A tryptophan lies just ahead of the two active-site cysteines of thioredoxin, offering a broad aromatic face to any partner. The target here was the thioredoxin of Candidatus Onthovivens merdipullorum, and the starting design was an 86-residue minibinder. All structures were computed, as was every verdict on whether a replacement strengthened binding, weakened it or left it alone; nothing was measured.

Target sequence: MLLHLEKGQNFKDLIKNGVVLVDFFATWCGPCKMLSPELEKLAEKRTDINVLKVDIDEFEEIAAEYNIRVVPTLILFKDGANLSVSTGFKPLPSLEKFVDTAF

Starting binder sequence: MSREERKRRLKRRIRRIRREVKRRHPEVREFLEEYEEGFERNLDALLDLQFDNNPGKSDREILREYIENNFGLDDETIEALLEALQ

A model of the two together, with the target as the first chain:
């Protein structure tokens, strides 16, 4: 499933269970635009993960907490624990390899 | 060479790479022009992150990763760009 973080939702609650791939993005970011359809394909193909998109300009406090310095930044969580971080564009095969490290 | 001088040289080379991608791949020209400010906005922090995390990485490796991470081009196309811009 792919979700966008909305105001009023609790980020920590959304990442605390299972495997969650978080995409920190910005609307001014070209590679983020390229990444979005690849994440949609991943979420369709992989029912064992959730994808959570976070706009760093809308959620500046969360971006600061995770020290997001560039976009896109992908963070892979397993049961609330930060397992891996990746920056830049990834096509679907590379996204699959990245999330497989949680299993 | 100082870290700041290295960063300035890499930025110039990256800007040259972006121009060459637009010339060789006119199908993405509008996309690159639309997001040009965003590419610049990310550039300084992106290089600092490379320097902080990968102190032994060569300029060529940094440029190669830049092309891959920002344009999603395959290895053969990346190598051709790097060769043409040496």
């Amino acid at each position: 499933m792919l979700l966008h973080l909305e105001k009023g939702q609790n980020f920590k609650d959304l990442i605390k269970n299972g495997v969650v791939l978080v995409d920190f993005f910005a609307t001014w970011c070209g590679p983020c635009k390229m990444l979005s359809p690849e994440l949609e394909k991943l979420a369709e193909k992989r029912t064992d993960i959730n994808v959570l998109k976070v706009d760093i300009d809308e959620f500046e406090e969360i971006a600061a907490e995770y020290n997001i310095r560039v976009v896109p930044t992908l963070i892979l969580f397993k049961d609330g624990a930060n397992l891996s971080v990746s920056t830049g564009f990834k096509p679907l095969p590379s996204l699959e390899k990245f999330v497989d490290t949680a299993f | 060479m100082s870290r700041e001088e290295r960063k300035r040289r890499l930025k110039r080379r990256i800007r040259r790479i972006r121009r060459e991608v637009k010339r060789r791949h006119p199908e993405v020209r509008e996309f690159l022009e639309e997001y040009e400010e965003g590419f610049e906005r990310n550039l300084d922090a992106l290089l600092d992150l490379q320097f902080d995390n990968n102190p032994g990485k060569s300029d060529r490796e940094i440029l190669r990763e830049y092309i891959e991470n920002n344009f999603g081009l395959d290895d053969e196309t990346i190598e051709a760009l790097l060769e043409a811009l040496q």

The site comprised the target's W28 and C29 in a loop, G30, P31, K33 and M34 in the following helix, and two further loop segments, R69 to V71 and G88 to F89. The binder's second helix made most of the contacts, while its third reached the target's P31, G88 and F89. Each trial was built on and compared with the baseline, the best design up to that point.

The first trial was G38W, in the binder's second helix, where the glycine only grazed the target's W28. The variant was predicted to bind far worse, and the baseline stood. It could not be placed on the target with confidence. Glycine lets a helix approach a surface closely, and there was probably no room for an indole ring.

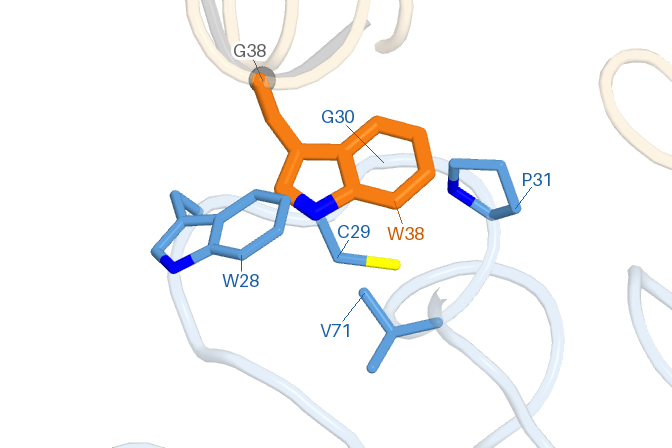
G38W laid onto the baseline's pose near the target's W28, C29, G30, P31 and V71, with the old side chain gray, the new one orange and target residues blue. Only one of the repeated predictions is pictured each time, with dashes for its possible hydrogen bonds; only those that persist from model to model count as bonds in the text.

F31V shortened a second-helix side chain that rested against the target's G30 and M34. Predicted affinity was higher, and this variant became the baseline. The valine kept both contacts, and the binder's F39 now reached the target's G30 as well. A smaller hydrophobic group may have let the helix settle more closely.

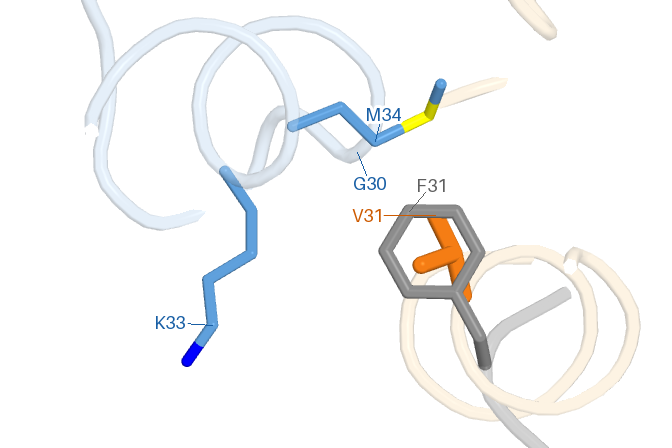
F31V with the target's G30, K33 and M34.

The third trial combined L46I and N69D. The binder's L46, in the second helix, brushed the target's V70; its N69, in the third, lay against the target's G88 and formed a backbone-to-backbone hydrogen bond with F89. The pair was computed to be favorable, and both replacements entered the baseline. I46 made firmer contact with V70, while D69 did what the asparagine had done. Better hydrophobic packing was a plausible cause, but this trial alone could not divide the credit.

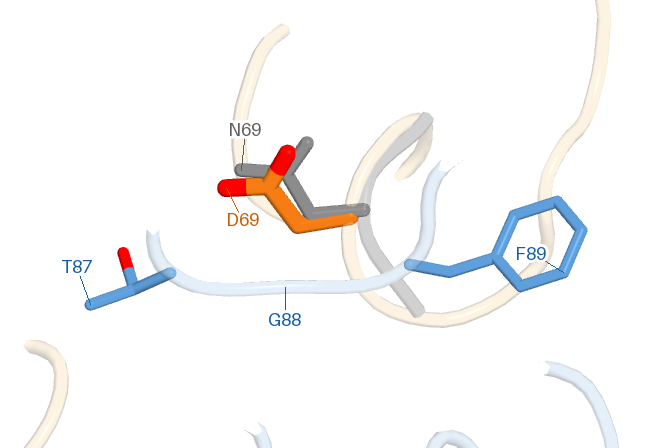
N69D with the target's T87, G88 and F89.

G38N returned to the binder glycine at the edge of the target's W28. The calculation strongly disfavored it, and glycine was kept. Again no reliable bound arrangement emerged. Since a modest polar side chain fared like a large aromatic one, lack of space seemed the likeliest explanation.

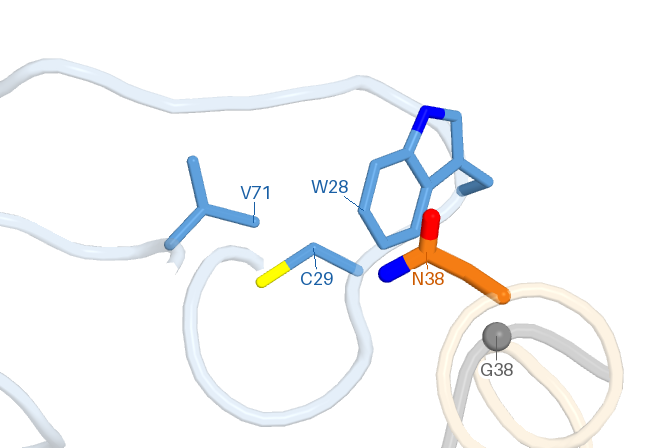
G38N laid onto the baseline's pose near the target's W28, C29 and V71.

N42Q lengthened a second-helix side chain by one methylene group. In the baseline, the asparagine touched the target's W28 and hydrogen-bonded to the backbone of V71. The variant was predicted to bind far better and became the new baseline. Glutamine preserved the hydrogen bond while nestling against W28, V70 and V71 together. The added length apparently let it fill this nonpolar recess and still present its amide to the backbone.

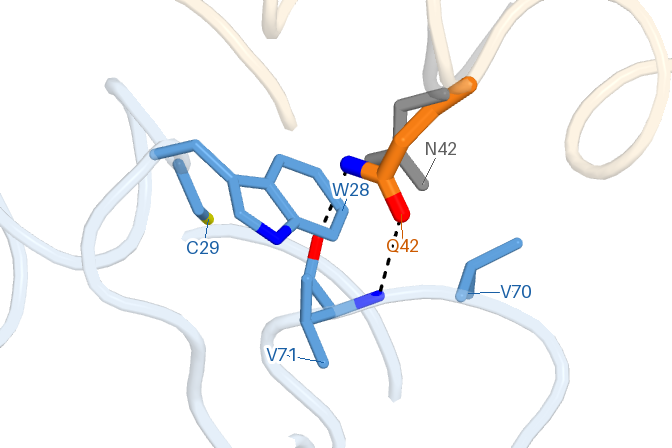
N42Q with the target's W28, C29, V70 and V71.

D69N and L81V were then tried together. The binder's D69 touched the target's G88 and bonded to the F89 backbone, whereas L81, in the fourth helix, had no persistent target contact. Predicted affinity was about the same, so neither was adopted. N69 reproduced the aspartate's contacts and V81 stayed off the interface, consistent with two mild changes.

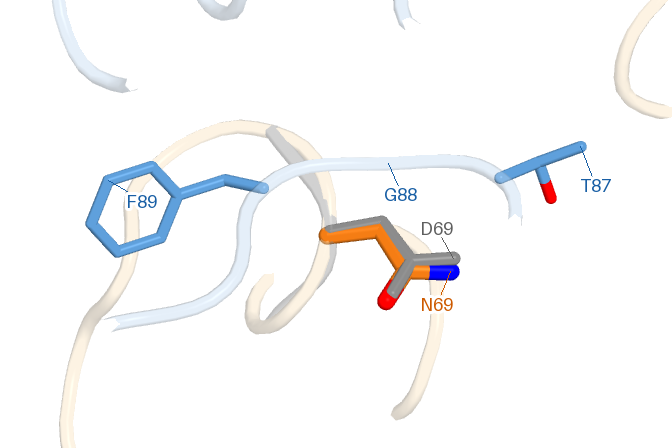
D69N with the target's T87, G88 and F89.

R41K exchanged one positive side chain for another where the binder's second helix leaned on the target's W28. The calculation found little difference, and arginine stayed. Lysine also lay against W28, although the binder's Q42 lost touch with the target's V70. Either residue could presumably cover the ring with its long aliphatic stem.

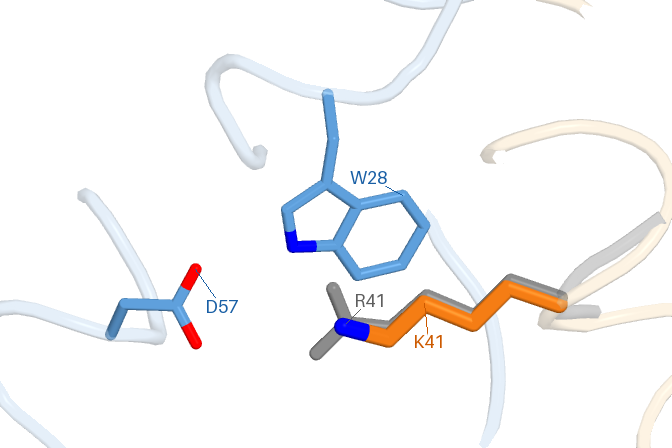
R41K with the target's W28 and D57.

F39P replaced a second-helix ring that covered the target's G30 and P31. Predicted affinity was much lower, and the replacement was dropped. Proline made no lasting contact with the target. Besides giving up the ring's surface, it may have distorted the helix, since proline cannot donate a backbone hydrogen bond.

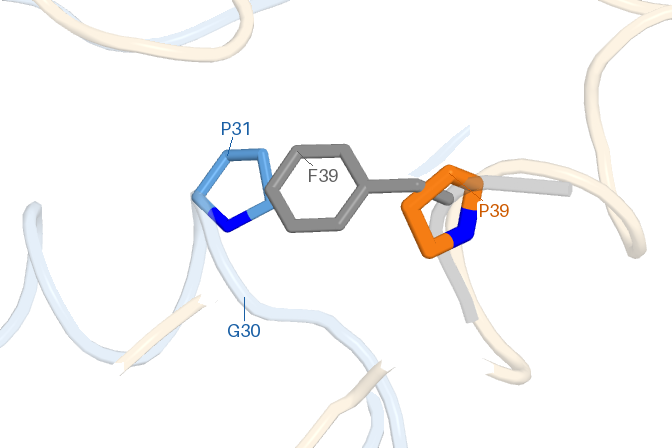
F39P with the target's G30 and P31.

Q42H put an imidazole in place of the binder glutamine that met the target's W28, V70 and V71. This was computed to be highly unfavorable, and the baseline held. Histidine nevertheless kept those contacts and the hydrogen bond to the V71 backbone, while the binder's I46 lost V70. The contacts did not fully explain so large a penalty; a rigid ring may have fitted less comfortably than a flexible amide.

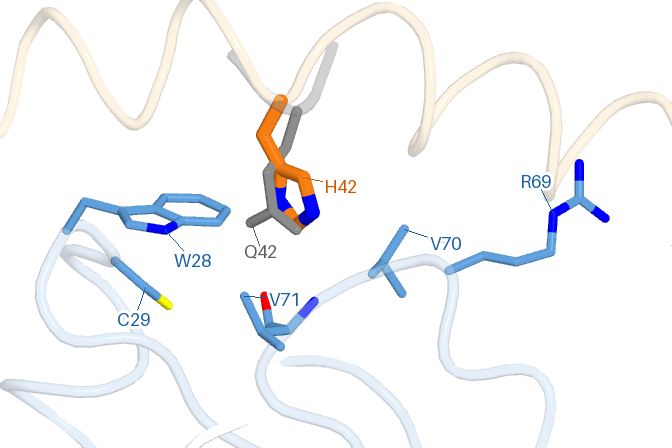
Q42H with the target's W28, C29, R69, V70 and V71.

Y35R altered the second-helix tyrosine that spanned the target's W28, C29, G30 and K33. The variant was predicted to bind much worse and was set aside. Arginine still touched W28 and G30 and hydrogen-bonded to the target's T27 backbone, and the binder's E34 gained a salt bridge with K33. However, the C29 contact was gone, and arginine's positive charge sat close to that of K33. The new polar interactions seemingly could not offset the lost ring and the repulsion.

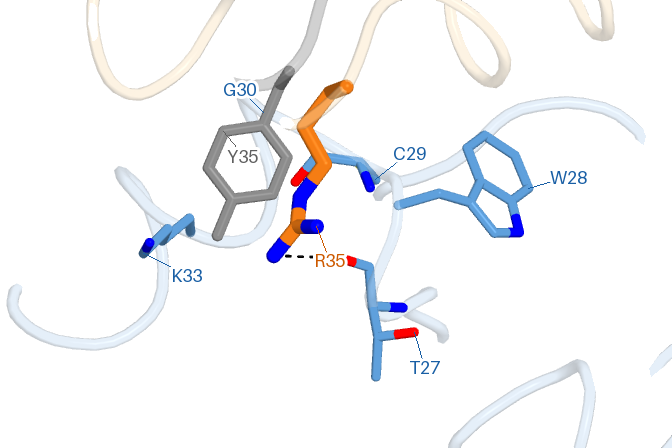
Y35R with the target's T27, W28, C29, G30 and K33.

F39Y added a hydroxyl to the binder ring lying over the target's G30 and P31. Predicted affinity was essentially unchanged, and phenylalanine remained. Tyrosine covered the same residues, suggesting that the ring did the work and the hydroxyl was merely tolerated.

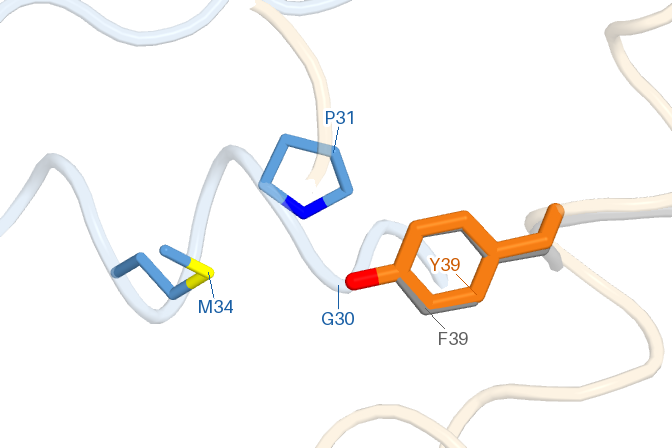
F39Y with the target's G30, P31 and M34.

The next trial paired Y35F with F39R. The binder's Y35 lay along the target's W28, C29, G30 and K33, and its F39 against G30 and P31. The combination was heavily disfavored by the calculation, and neither replacement was kept. F35 retained the tyrosine's contacts, but R39 found no stable partner, and the binder's V31 came away from G30 and M34. This cast suspicion on placing a charge over a nonpolar patch, though neither replacement was tested alone.

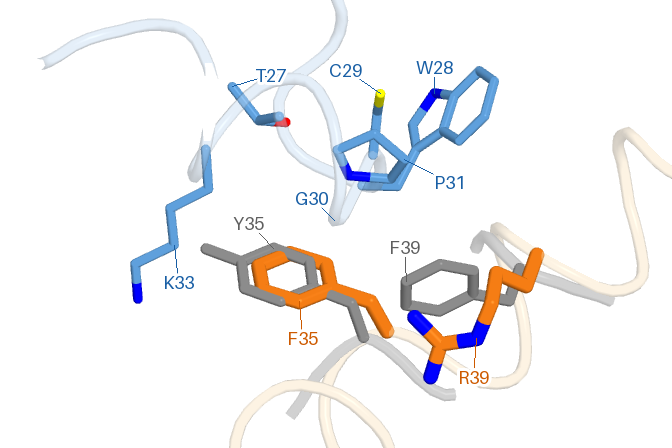
Y35F and F39R with the target's T27, W28, C29, G30, P31 and K33.

Q42W introduced a bulky aromatic where the binder's glutamine sat among the target's W28, V70 and V71 and bonded to the V71 backbone. Predicted affinity was far lower, so glutamine stayed. The model gave no trustworthy placement for this variant. Tryptophan was probably too large for the recess.

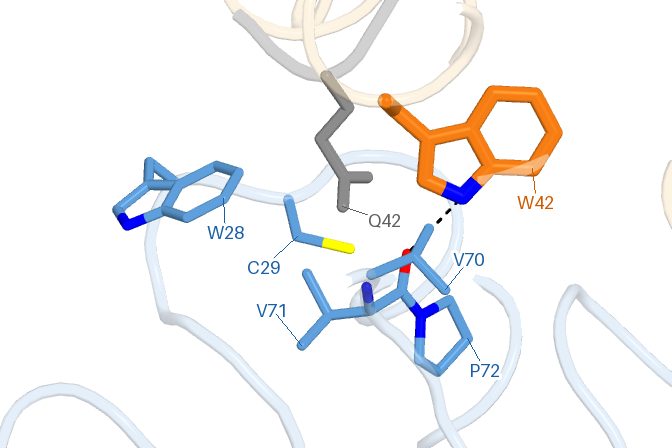
Q42W with the target's W28, C29, V70, V71 and P72.

Q42S put a small polar residue at the same binder position, between the target's W28, V70 and V71. It was predicted to bind far worse and was discarded. Serine only skimmed V71, and the backbone hydrogen bond disappeared. Its hydroxyl presumably could not reach far enough.

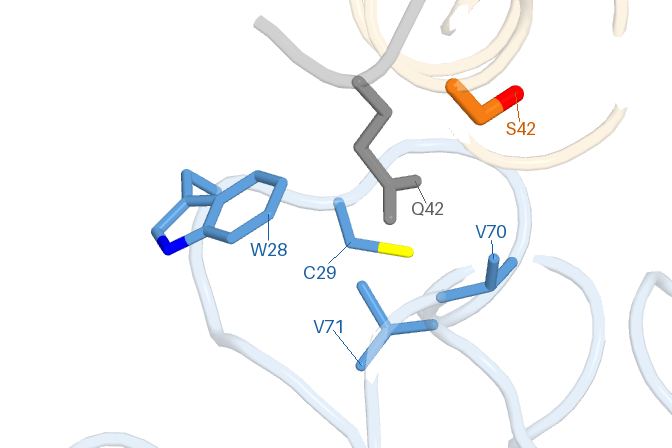
Q42S with the target's W28, C29, V70 and V71.

D69N was next tried by itself, at the binder position facing the target's G88 and F89. The calculation rated it about level with the baseline, which kept aspartate. The G88 contact and F89 hydrogen bond both persisted, as might be expected of a bond between backbones. This suggested that L46I had supplied the third trial's gain, although position 42 had changed in the meantime.

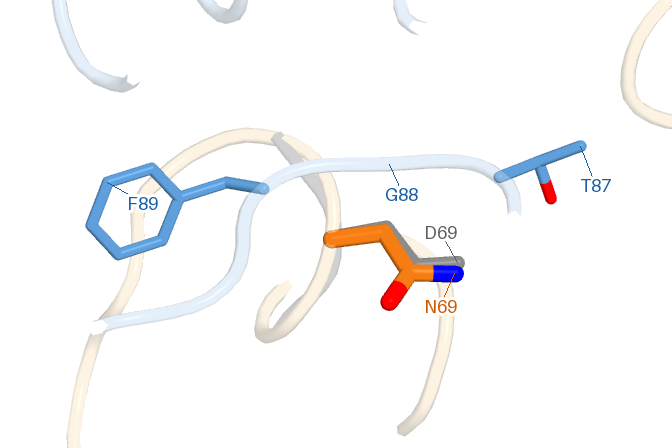
D69N alone, with the target's T87, G88 and F89.

Y35W enlarged the binder ring that contacted the target's W28, C29, G30 and K33. The replacement was computed to be very unfavorable and was not carried forward. Tryptophan still met W28, G30 and K33 but missed C29. Being aromatic was evidently not enough, and the wider ring may have been unable to seat as deeply.

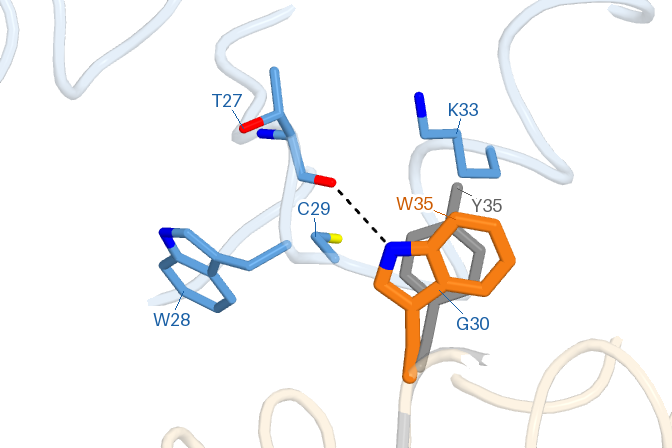
Y35W with the target's T27, W28, C29, G30 and K33.

Y35I placed a branched aliphatic residue where the same tyrosine ran from the target's W28 to K33. Predicted affinity was much lower, and tyrosine was retained. Isoleucine reached only G30, and the binder's F39 lost its own G30 contact. The side chain was probably too short to span the surface. Like arginine and tryptophan, it failed to touch C29.

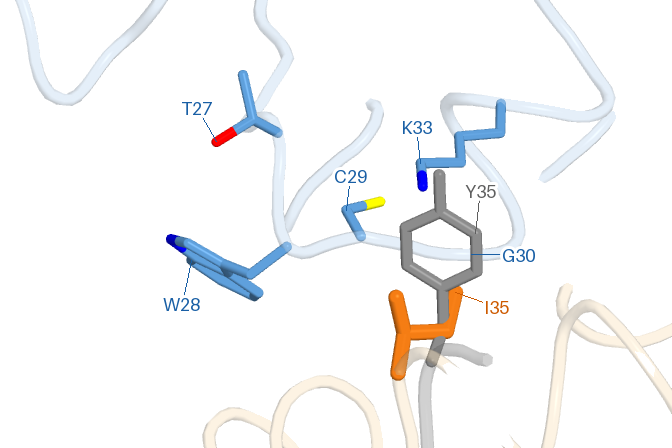
Y35I with the target's T27, W28, C29, G30 and K33.

D48E extended a second-helix acid that made only glancing contact with the target's R69. The variant was predicted to bind about as well as the baseline, and aspartate stayed. Glutamate remained just as marginal, and the binder's Q42 lost contact with V70. The extra reach produced no salt bridge, suggesting that this position lay at the fringe of the site.

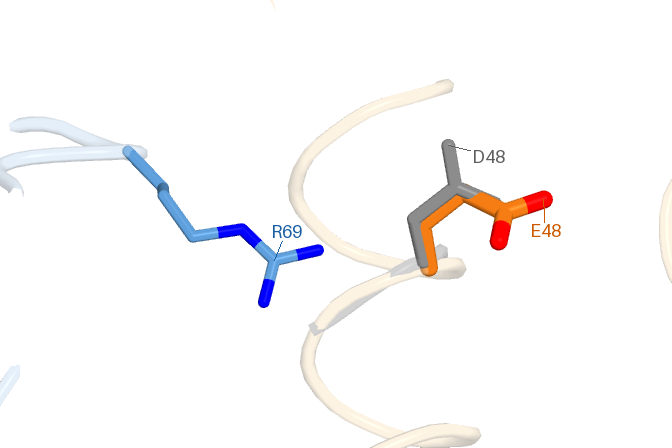
D48E with the target's R69.

The best design overall carried F31V, N42Q, L46I and N69D. It was predicted to bind far better than the starting design, and its interface was modelled with confidence.

Final binder sequence: MSREERKRRLKRRIRRIRREVKRRHPEVREVLEEYEEGFERQLDAILDLQFDNNPGKSDREILREYIEDNFGLDDETIEALLEALQ

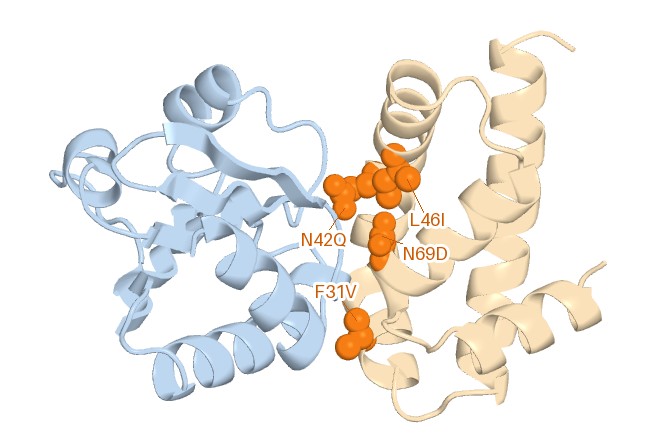
The final complex, with the target pale blue, the binder pale orange and side chains that differ from the start as orange spheres.

Against this thioredoxin, the predictions favored a helix fitted closely to W28 and its neighbors, with binder positions 35, 39 and 42 carrying the interface. At 42 they favored glutamine, long enough to touch the target's W28, V70 and V71 while hydrogen-bonding to the V71 backbone; shorter side chains and rings did worse. At 35 they favored tyrosine, lying across W28, C29, G30 and K33, over arginine, tryptophan or isoleucine. At 39, either phenylalanine or tyrosine suited G30 and P31. Glycine was preferred at 38, valine at 31 beside M34, and probably isoleucine at 46 beside V70.

Conservative exchanges at binder positions 41, 48 and 69 made little predicted difference. The binder's L49 against the target's R69 and V70, its D52 salt bridge with R69, and its N70 against P31 were present in both the starting and final designs but went untested. The calculations argued against added bulk at 38 or 42, proline at 39, and positive charge at 35 beside the target's K33 or, less certainly, at 39 over its G30 and P31.